# A minibinder against a Thermoleophilaceae DUF4333 protein

The starting design was a 94-residue minibinder whose strands and loops lay across a largely helical surface of its target, the DUF4333 domain-containing protein from a Thermoleophilaceae bacterium. All structures and binding outcomes here were computed, not measured.

Target sequence: MTDHKKLRASGMAAALALALGLAACGGEKTDVSKPVEELNTSLKATGVTLDCPKEVDGGAGTDFECTFKGPGGDQKTTLTIKKQGDDLTVDGKDQKQFQTALEKSLGE

Starting design: MKLKVKKIKSKKKKKESIILIVYNKGEPERRIPIDVLRMKNGNFLLIFPGPHIQVFDKNLEPLNYAPGSLRMSKEVIELLKEVLKEIKEEEENQ

Backbone model:
Amino acid sequence: MTDHKKLRASGMAAALALALGLAACGGEKTDVSKPVEELNTSLKATGVTLDCPKEVDGGAGTDFECTFKGPGGDQKTTLTIKKQGDDLTVDGKDQKQFQTALEKSLGE
Amino acid sequence: MKLKVKKIKSKKKKKESIILIVYNKGEPERRIPIDVLRMKNGNFLLIFPGPHIQVFDKNLEPLNYAPGSLRMSKEVIELLKEVLKEIKEEEENQ
Repeated sequence: MTDHKKLRASGMAAALALALGLAACGGEKTDVSKPVEELNTSLKATGVTLDCPKEVDGGAGTDFECTFKGPGGDQKTTLTIKKQGDDLTVDGKDQKQFQTALEKSLGE
Repeated sequence: MKLKVKKIKSKKKKKESIILIVYNKGEPERRIPIDVLRMKNGNFLLIFPGPHIQVFDKNLEPLNYAPGSLRMSKEVIELLKEVLKEIKEEEENQ
């Protein structure tokens, strides 16, 4: 019967997370589909595609997870939203991790 | 503006590192490390900081090149072709 006590504690933690989410409701949403499409244009000749969410909850500096899909299998990588004036771009959060994930997905 | 490329040989198989150096009035202003991977089909995969990606085919023609991008000028593309030609020739002579 210990599961019922753990469920109650989980419910209290969930309530705190919802309150924090409501406090961020004025939060920014960013459509990252265009900079991701530009990356995919560059990747076209490799046979790898980068699968990302279309919209990210957050603005500049927000991280989001994507997946390289290629002949070497799926590989996760993290991108970060960057804004330079009116220009929206996405960068790899970790250059080495991005490169390693891409190389593994190539199957080379 | 003057551009130079310095090649740095990697210990890892089939990987090369190059540095694109941007000079302003004779002084090095910016160093841009670029990793080069030779793919099995003979193409060159170039990975720039950011990261950004450009593929050159085995005949040194850029594939899916978008010259409207402010990140890579035609001058940079031609300089990279020269460096890739050197890498290709060194590989063929080994």

Binder Met39, Ile53, Val55, Leu63 and Asn64 lined the target's Thr41–Thr46 helical stretch. Binder Lys15, Asp35, Ile47 and Phe48 faced a second stretch, target Gln95–Leu106. Binder Pro51 sat between target Gly92 and Phe98, and binder Lys40 reached the target's terminal Glu108.

Below, residues belong to the binder unless marked as the target's. The parent sequence is the best design at the start of each round.

## The two helical faces

Round 1 made K12G+I47F. Lys12 had no stable contact, and Ile47 rested against target Gln99. The target was predicted to be bound better than by the parent sequence, and both mutations were kept. Phe47 covered target Gln99, Leu102 and Glu103, while Gly12 stayed uninvolved. The broader ring probably buried more helix surface, although it was not tested alone.

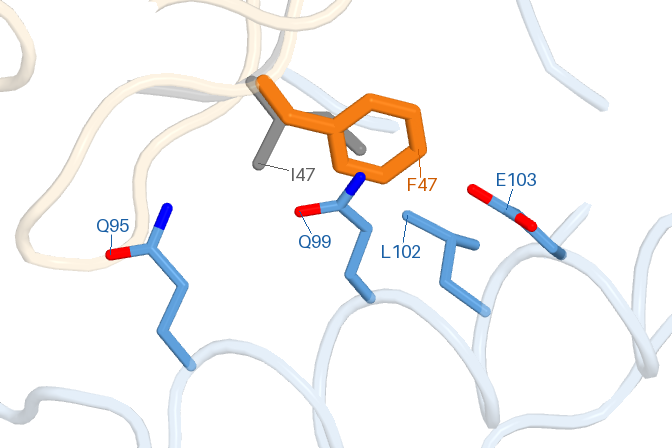
I47F beside target Gln99, Leu102 and Glu103, with the old side chain gray, the new one orange and target residues blue. Dashes in these pictures mark polar contacts in a single prediction; some don't hold up in repeat predictions, and the text doesn't count them.

Round 2 tried K40Q+L63Y. Lys40 had a backbone hydrogen bond to target Glu108, and Leu63 touched target Ala45. The variant was expected to bind more weakly and was dropped. Gln40 kept the bond and Tyr63 added target Lys44, but Pro51 lost target Gln95 and Ile53 lost its packing against target Ser42. The bulkier tyrosine may have disturbed the fit.

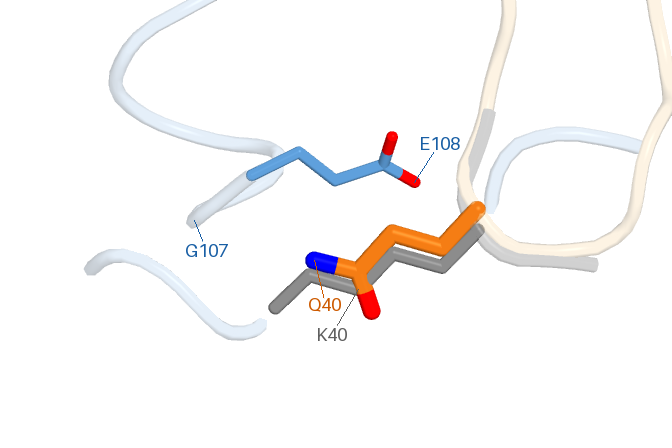
K40Q beside target Gly107 and Glu108.

Round 3 made H52Q+V55I. His52 grazed target Asp91, and Val55 lay against target Ala45. The predicted effect on binding was unfavorable, so the parent sequence stayed. Ile55 met target Thr46 instead, and Phe48 lost its backbone bond to target Gln95. The extra methyl group may have nudged the sheet out of place.

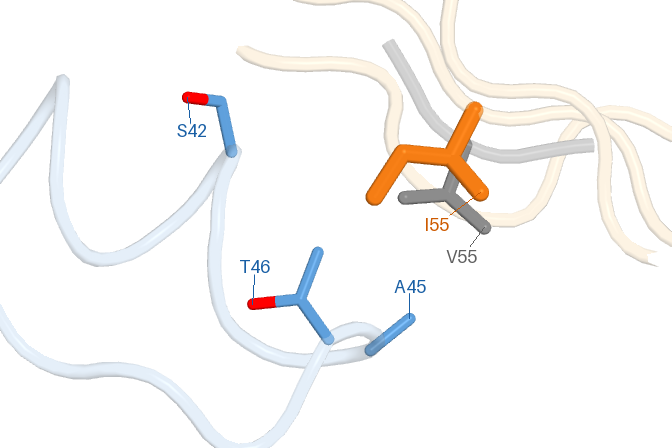
V55I beside target Ser42, Ala45 and Thr46.

## Around target Phe98 and Gln99

Round 4 introduced P51A+I53V. Pro51 touched target Gly92, Gln95 and Phe98, and Ile53 touched target Ser42 and Leu43. Following these mutations, the target was modelled as better bound, and both were carried forward. Ala51 met target Asp91 and Phe98, while Val53 kept its partners and formed a backbone hydrogen bond to target Ser42. Smaller side chains plausibly let the backbone settle closer.

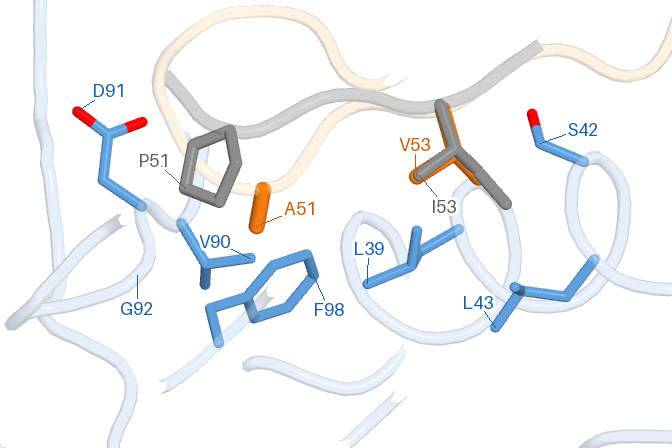
P51A+I53V among target Ser42, Leu43, Asp91 and Phe98.

Round 5 tried D35N+F48T. Asp35 hydrogen-bonded to target Gln99, and Phe48 only brushed target Gln95. The variant was predicted to bind far more weakly and was discarded. Both contacts persisted, though Val53 lost its packing against target Ser42. The contacts explained little; Phe48 may support the binder's own fold.

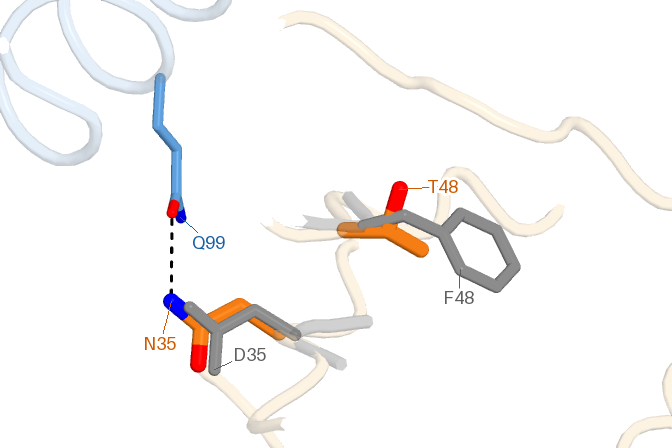
D35N+F48T near target Gln99.

Round 6 made M39N+F47N. Met39 lay against target Thr46 and Glu108, and Phe47 against target Gln99, Leu102 and Glu103. The computed effect on binding was strongly unfavorable, and neither was kept. The binder could not be placed reliably, perhaps because short polar amides could not replace two large hydrophobic side chains.

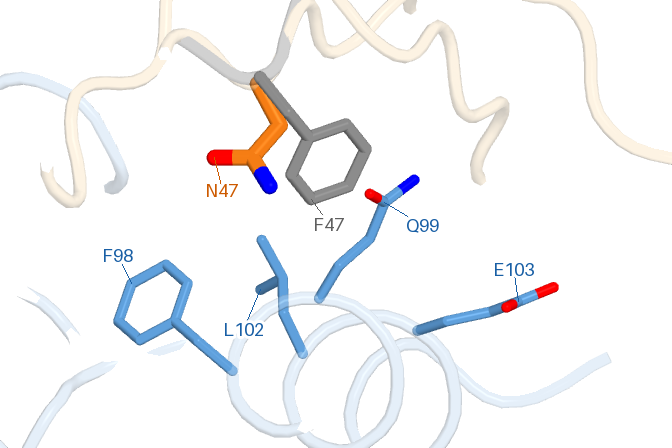
F47N with target Gln99, Leu102 and Glu103.

Round 7 combined D35E+K40E+V53L+N64D. Asp35 contacted target Gln99, Lys40 target Glu108, Val53 target Ser42 and Leu43, and Asn64 target Thr41 and Lys44. The target was predicted to be bound about as well as by the parent sequence, which was retained. Leu53 newly reached target Leu39, Phe98 and Leu102, but Glu35 lacked the hydrogen bond and Glu40 put negative charge beside target Glu108. Gains and costs may have cancelled.

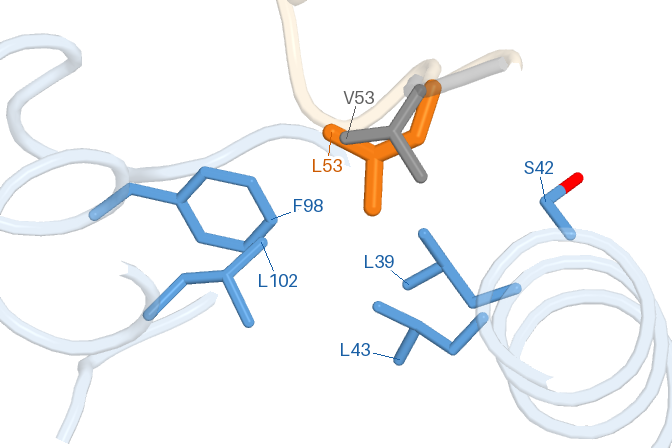
V53L among target Leu39, Leu43, Phe98 and Leu102.

Round 8 tried M39E+F47I, replacing the methionine on target Thr46 and Glu108 and the ring over target Gln99, Leu102 and Glu103. Much weaker binding was expected, and the variant was dropped. Glu39 sat near target Glu108, and Ile47 traded target Glu103 for target Phe98. Charge repulsion and loss of the ring probably both contributed.

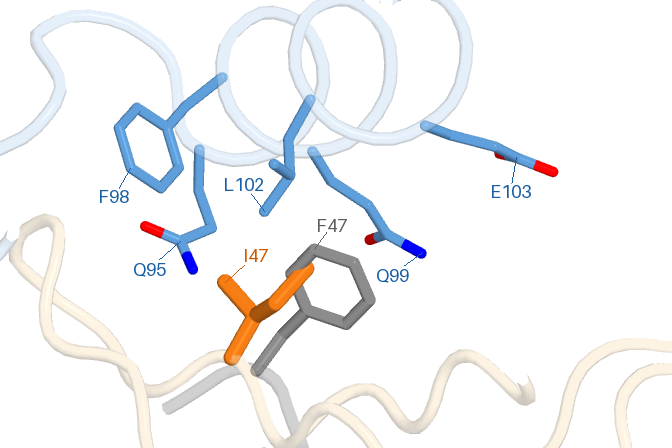
F47I beside target Phe98, Gln99, Leu102 and Glu103.

Round 9 made K40P+L45A+A51M+N64Q. Lys40 touched target Glu108, Leu45 target Leu102, Ala51 target Asp91 and Phe98, and Asn64 target Thr41 and Lys44. The predicted effect on binding was very unfavorable, and the set was rejected. No dependable placement emerged, so lost packing at 45, crowding at 51 and backbone strain from proline remained guesses.

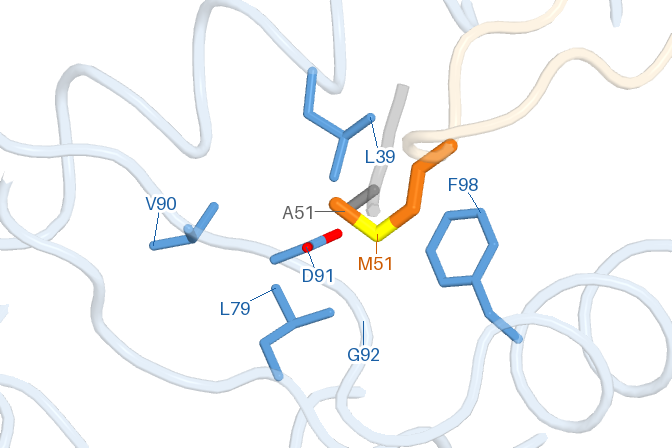
A51M with target Leu39, Asp91 and Phe98.

## The target's C-terminal region and the strand at Asp91

Round 10 combined K14R+K15Y+N64P+L70V. Lys15 hydrogen-bonded to target Gln99 and formed a salt bridge with target Glu103, Asn64 touched target Thr41 and Lys44, and the other two had no lasting contacts. The target was modelled as bound about equally well, so the parent sequence stood. Tyr15 merely rested on target Glu103, and Pro64 kept only target Thr41. A new salt bridge from Arg14 to target Glu108 possibly compensated.

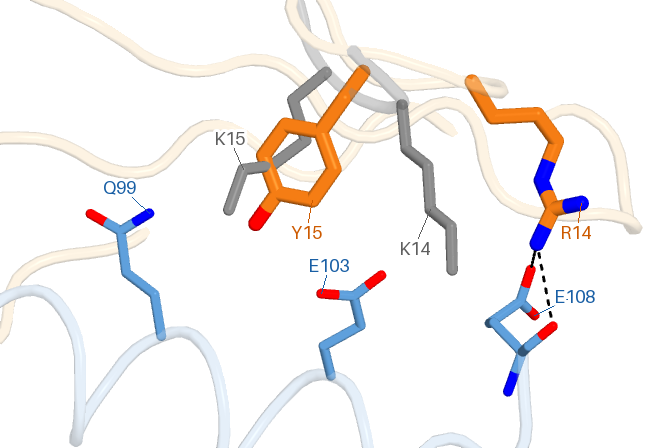
K14R+K15Y near target Gln99, Glu103 and Glu108.

Round 11 tried L37W+A51L. Leu37 skimmed target Glu103 and Leu106, and Ala51 sat against target Asp91 and Phe98. The variant was predicted to bind far more weakly and was dropped. Trp37 added target Gln99 and Leu51 added target Leu39 and Gly92, but the binder shifted and Gly50 lost its backbone bond to target Gln95. The added bulk probably did not fit.

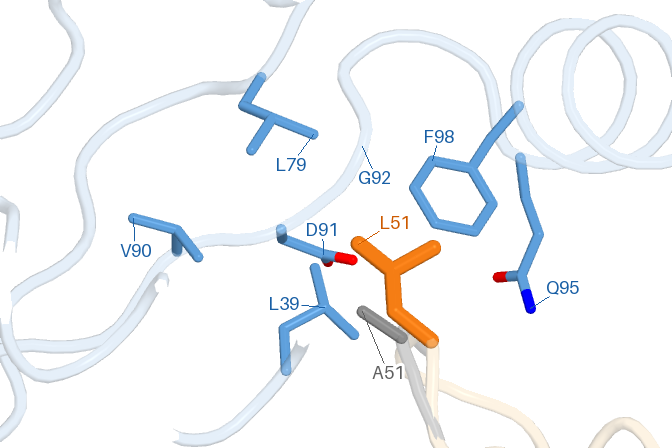
A51L near target Leu39, Asp91 and Phe98, with the old binder overlaid on the new pose.

Round 12 made L37F+L45H. Leu37 lay lightly on target Glu103 and Leu106, and Leu45 contacted target Leu102. The computed effect on binding was unfavorable, and neither was kept. Phe37 met target Gln99 and Glu103, Lys15 lost its salt bridge, and His45 touched target Thr46 instead. Giving up a leucine pairing for a more polar ring was a likely cost.

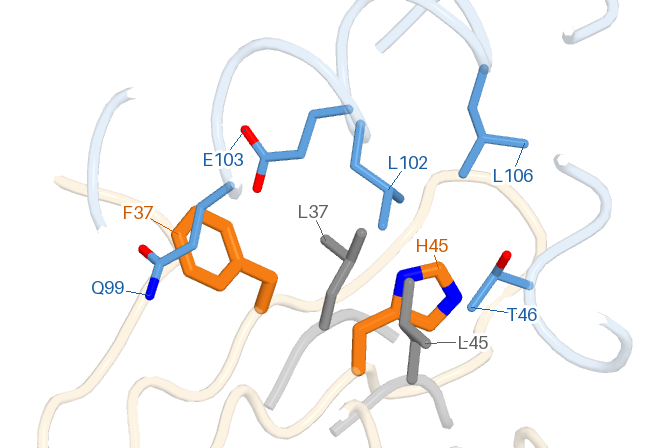
L37F+L45H near target Thr46, Gln99, Leu102 and Glu103.

## The edges at target Thr41 and Asp91

Round 13 tried H52M+N64L. His52 grazed target Val90 and Asp91, and Asn64 touched target Thr41 and Lys44. The target was predicted to be bound about as well as before, and the parent sequence stayed. Neither new residue held a contact, suggesting that the old ones contributed little.

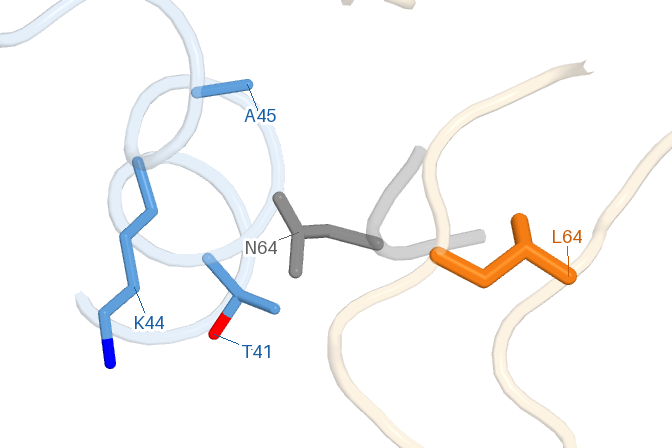
N64L near target Thr41, Lys44 and Ala45.

Round 14 combined L37M+K40Q+A51W+H52R. Leu37 and His52 had marginal contacts, Lys40 held target Glu108, and Ala51 met target Asp91 and Phe98. Far weaker binding was expected, and the variant was discarded. Met37 lay against target Glu103, Leu106 and Glu108, and Trp51 added target Leu39 and Val90. Despite these additions, position 51 was probably overfilled, as with leucine.

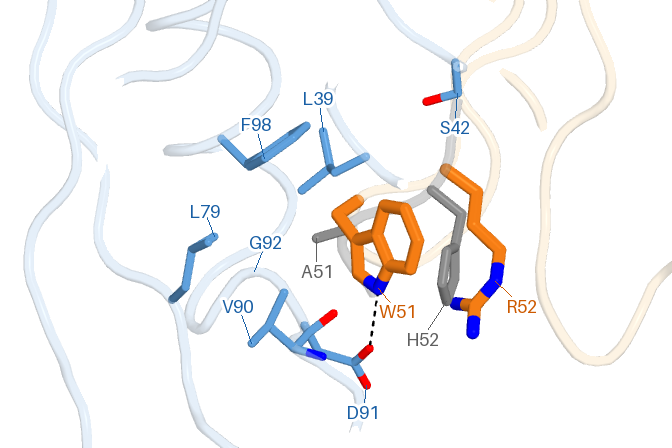
A51W+H52R near target Leu39, Val90, Asp91 and Phe98.

Round 15 made D35W+F48R+V55I+N64Y. Asp35 bonded to target Gln99, Phe48 brushed target Gln95, Val55 touched target Ala45, and Asn64 met target Thr41 and Lys44. The predicted effect on binding was strongly unfavorable, and none was kept. Trp35 lacked the hydrogen bond, Ile55 made only glancing contact, and Tyr64 met target Thr41 and Ser42. Replacing Phe48 or Val55 had accompanied earlier losses, making both plausible causes.

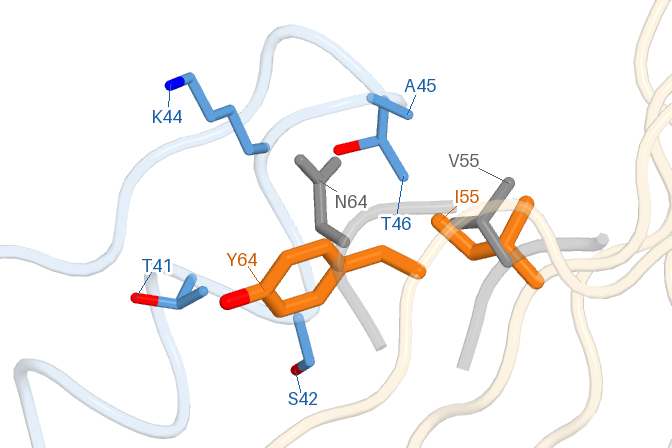
V55I+N64Y beside target Thr41, Ser42, Ala45 and Thr46.

## The binder's Gly50 loop and preceding strand

Round 16 combined S10K+K15M+S17E+G50E. Neither serine had a stable contact, Lys15 engaged target Gln99 and Glu103, and Gly50 made a backbone bond to target Gln95. The target was predicted to be bound better, and all four were carried forward. Met15 rested on target Glu103, Glu50 lay against target Asp91, and Ala51 gained backbone hydrogen bonds to target Asp91 and Gln95. A better-seated loop may have outweighed the like charges and the lost salt bridge.

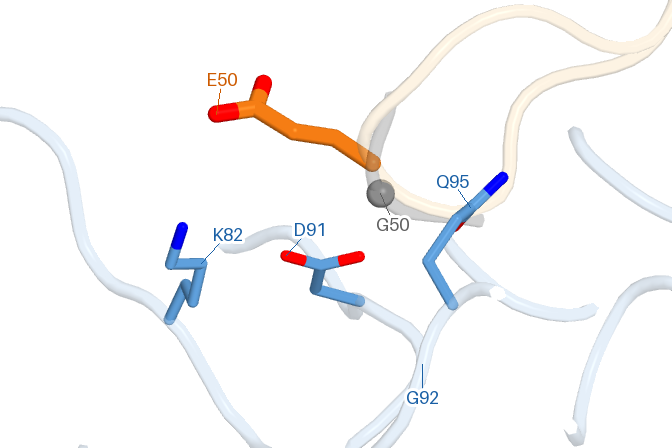
G50E near target Lys82, Asp91 and Gln95.

Round 17 tried K40D+L45V+F47L+L63V. Lys40 held target Glu108, Leu45 touched target Thr46 and Leu102, Phe47 covered target Gln99 and Leu102, and Leu63 grazed target Ala45. The variant was expected to bind much more weakly and was dropped. Leu47 kept its partners, but Val45 lost target Leu102, Asp40 faced the like-charged target Glu108, and Asp35 and Ala51 each lost a hydrogen bond. Thinner hydrophobic packing probably loosened the interface.

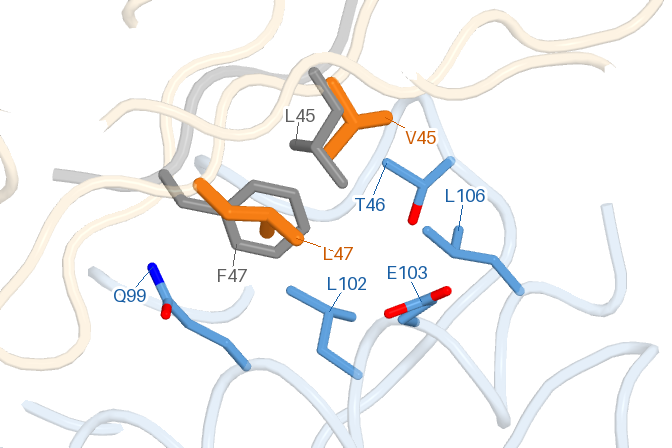
L45V+F47L beside target Thr46, Gln99 and Leu102.

## The whole interface

The best design came from round 16 and carried S10K+K12G+K15M+S17E+I47F+G50E+P51A+I53V. It was predicted to bind far better than the starting design, with a confidently modelled interface.

Final design: MKLKVKKIKKKGKKMEEIILIVYNKGEPERRIPIDVLRMKNGNFLLFFPEAHVQVFDKNLEPLNYAPGSLRMSKEVIELLKEVLKEIKEEEENQ

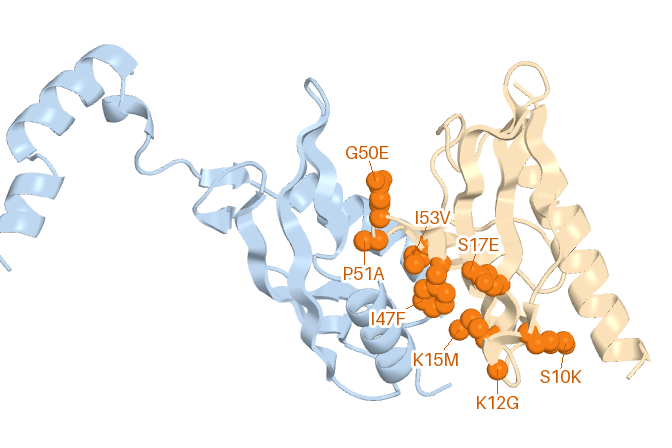
The final complex, with the target pale blue, the binder pale orange and side chains that differ from the start as orange spheres.

The predictions favored a hydrophobic center: Phe47 over target Gln99 and Leu102, Leu45 between target Thr46 and Leu102, and Met39 on target Thr46 and Glu108. They also favored a small Ala51 against target Phe98, with its backbone bonded to target Asp91 and Gln95, and compact valines at 53 and 55 along target Ser42–Ala45. Leucine at 53 appeared tolerable, as did several substitutions at 15 and 64.

The predictions argued against bulk at 51, smaller or polar residues at 39, 45 and 47, aromatic rings at 37, isoleucine at 55 and replacement of Phe48. Because mutations always came in groups, these preferences remain inferences. Overall, a close fit that preserved backbone hydrogen bonds tended to be favored over large side chains that simply touched more of the target.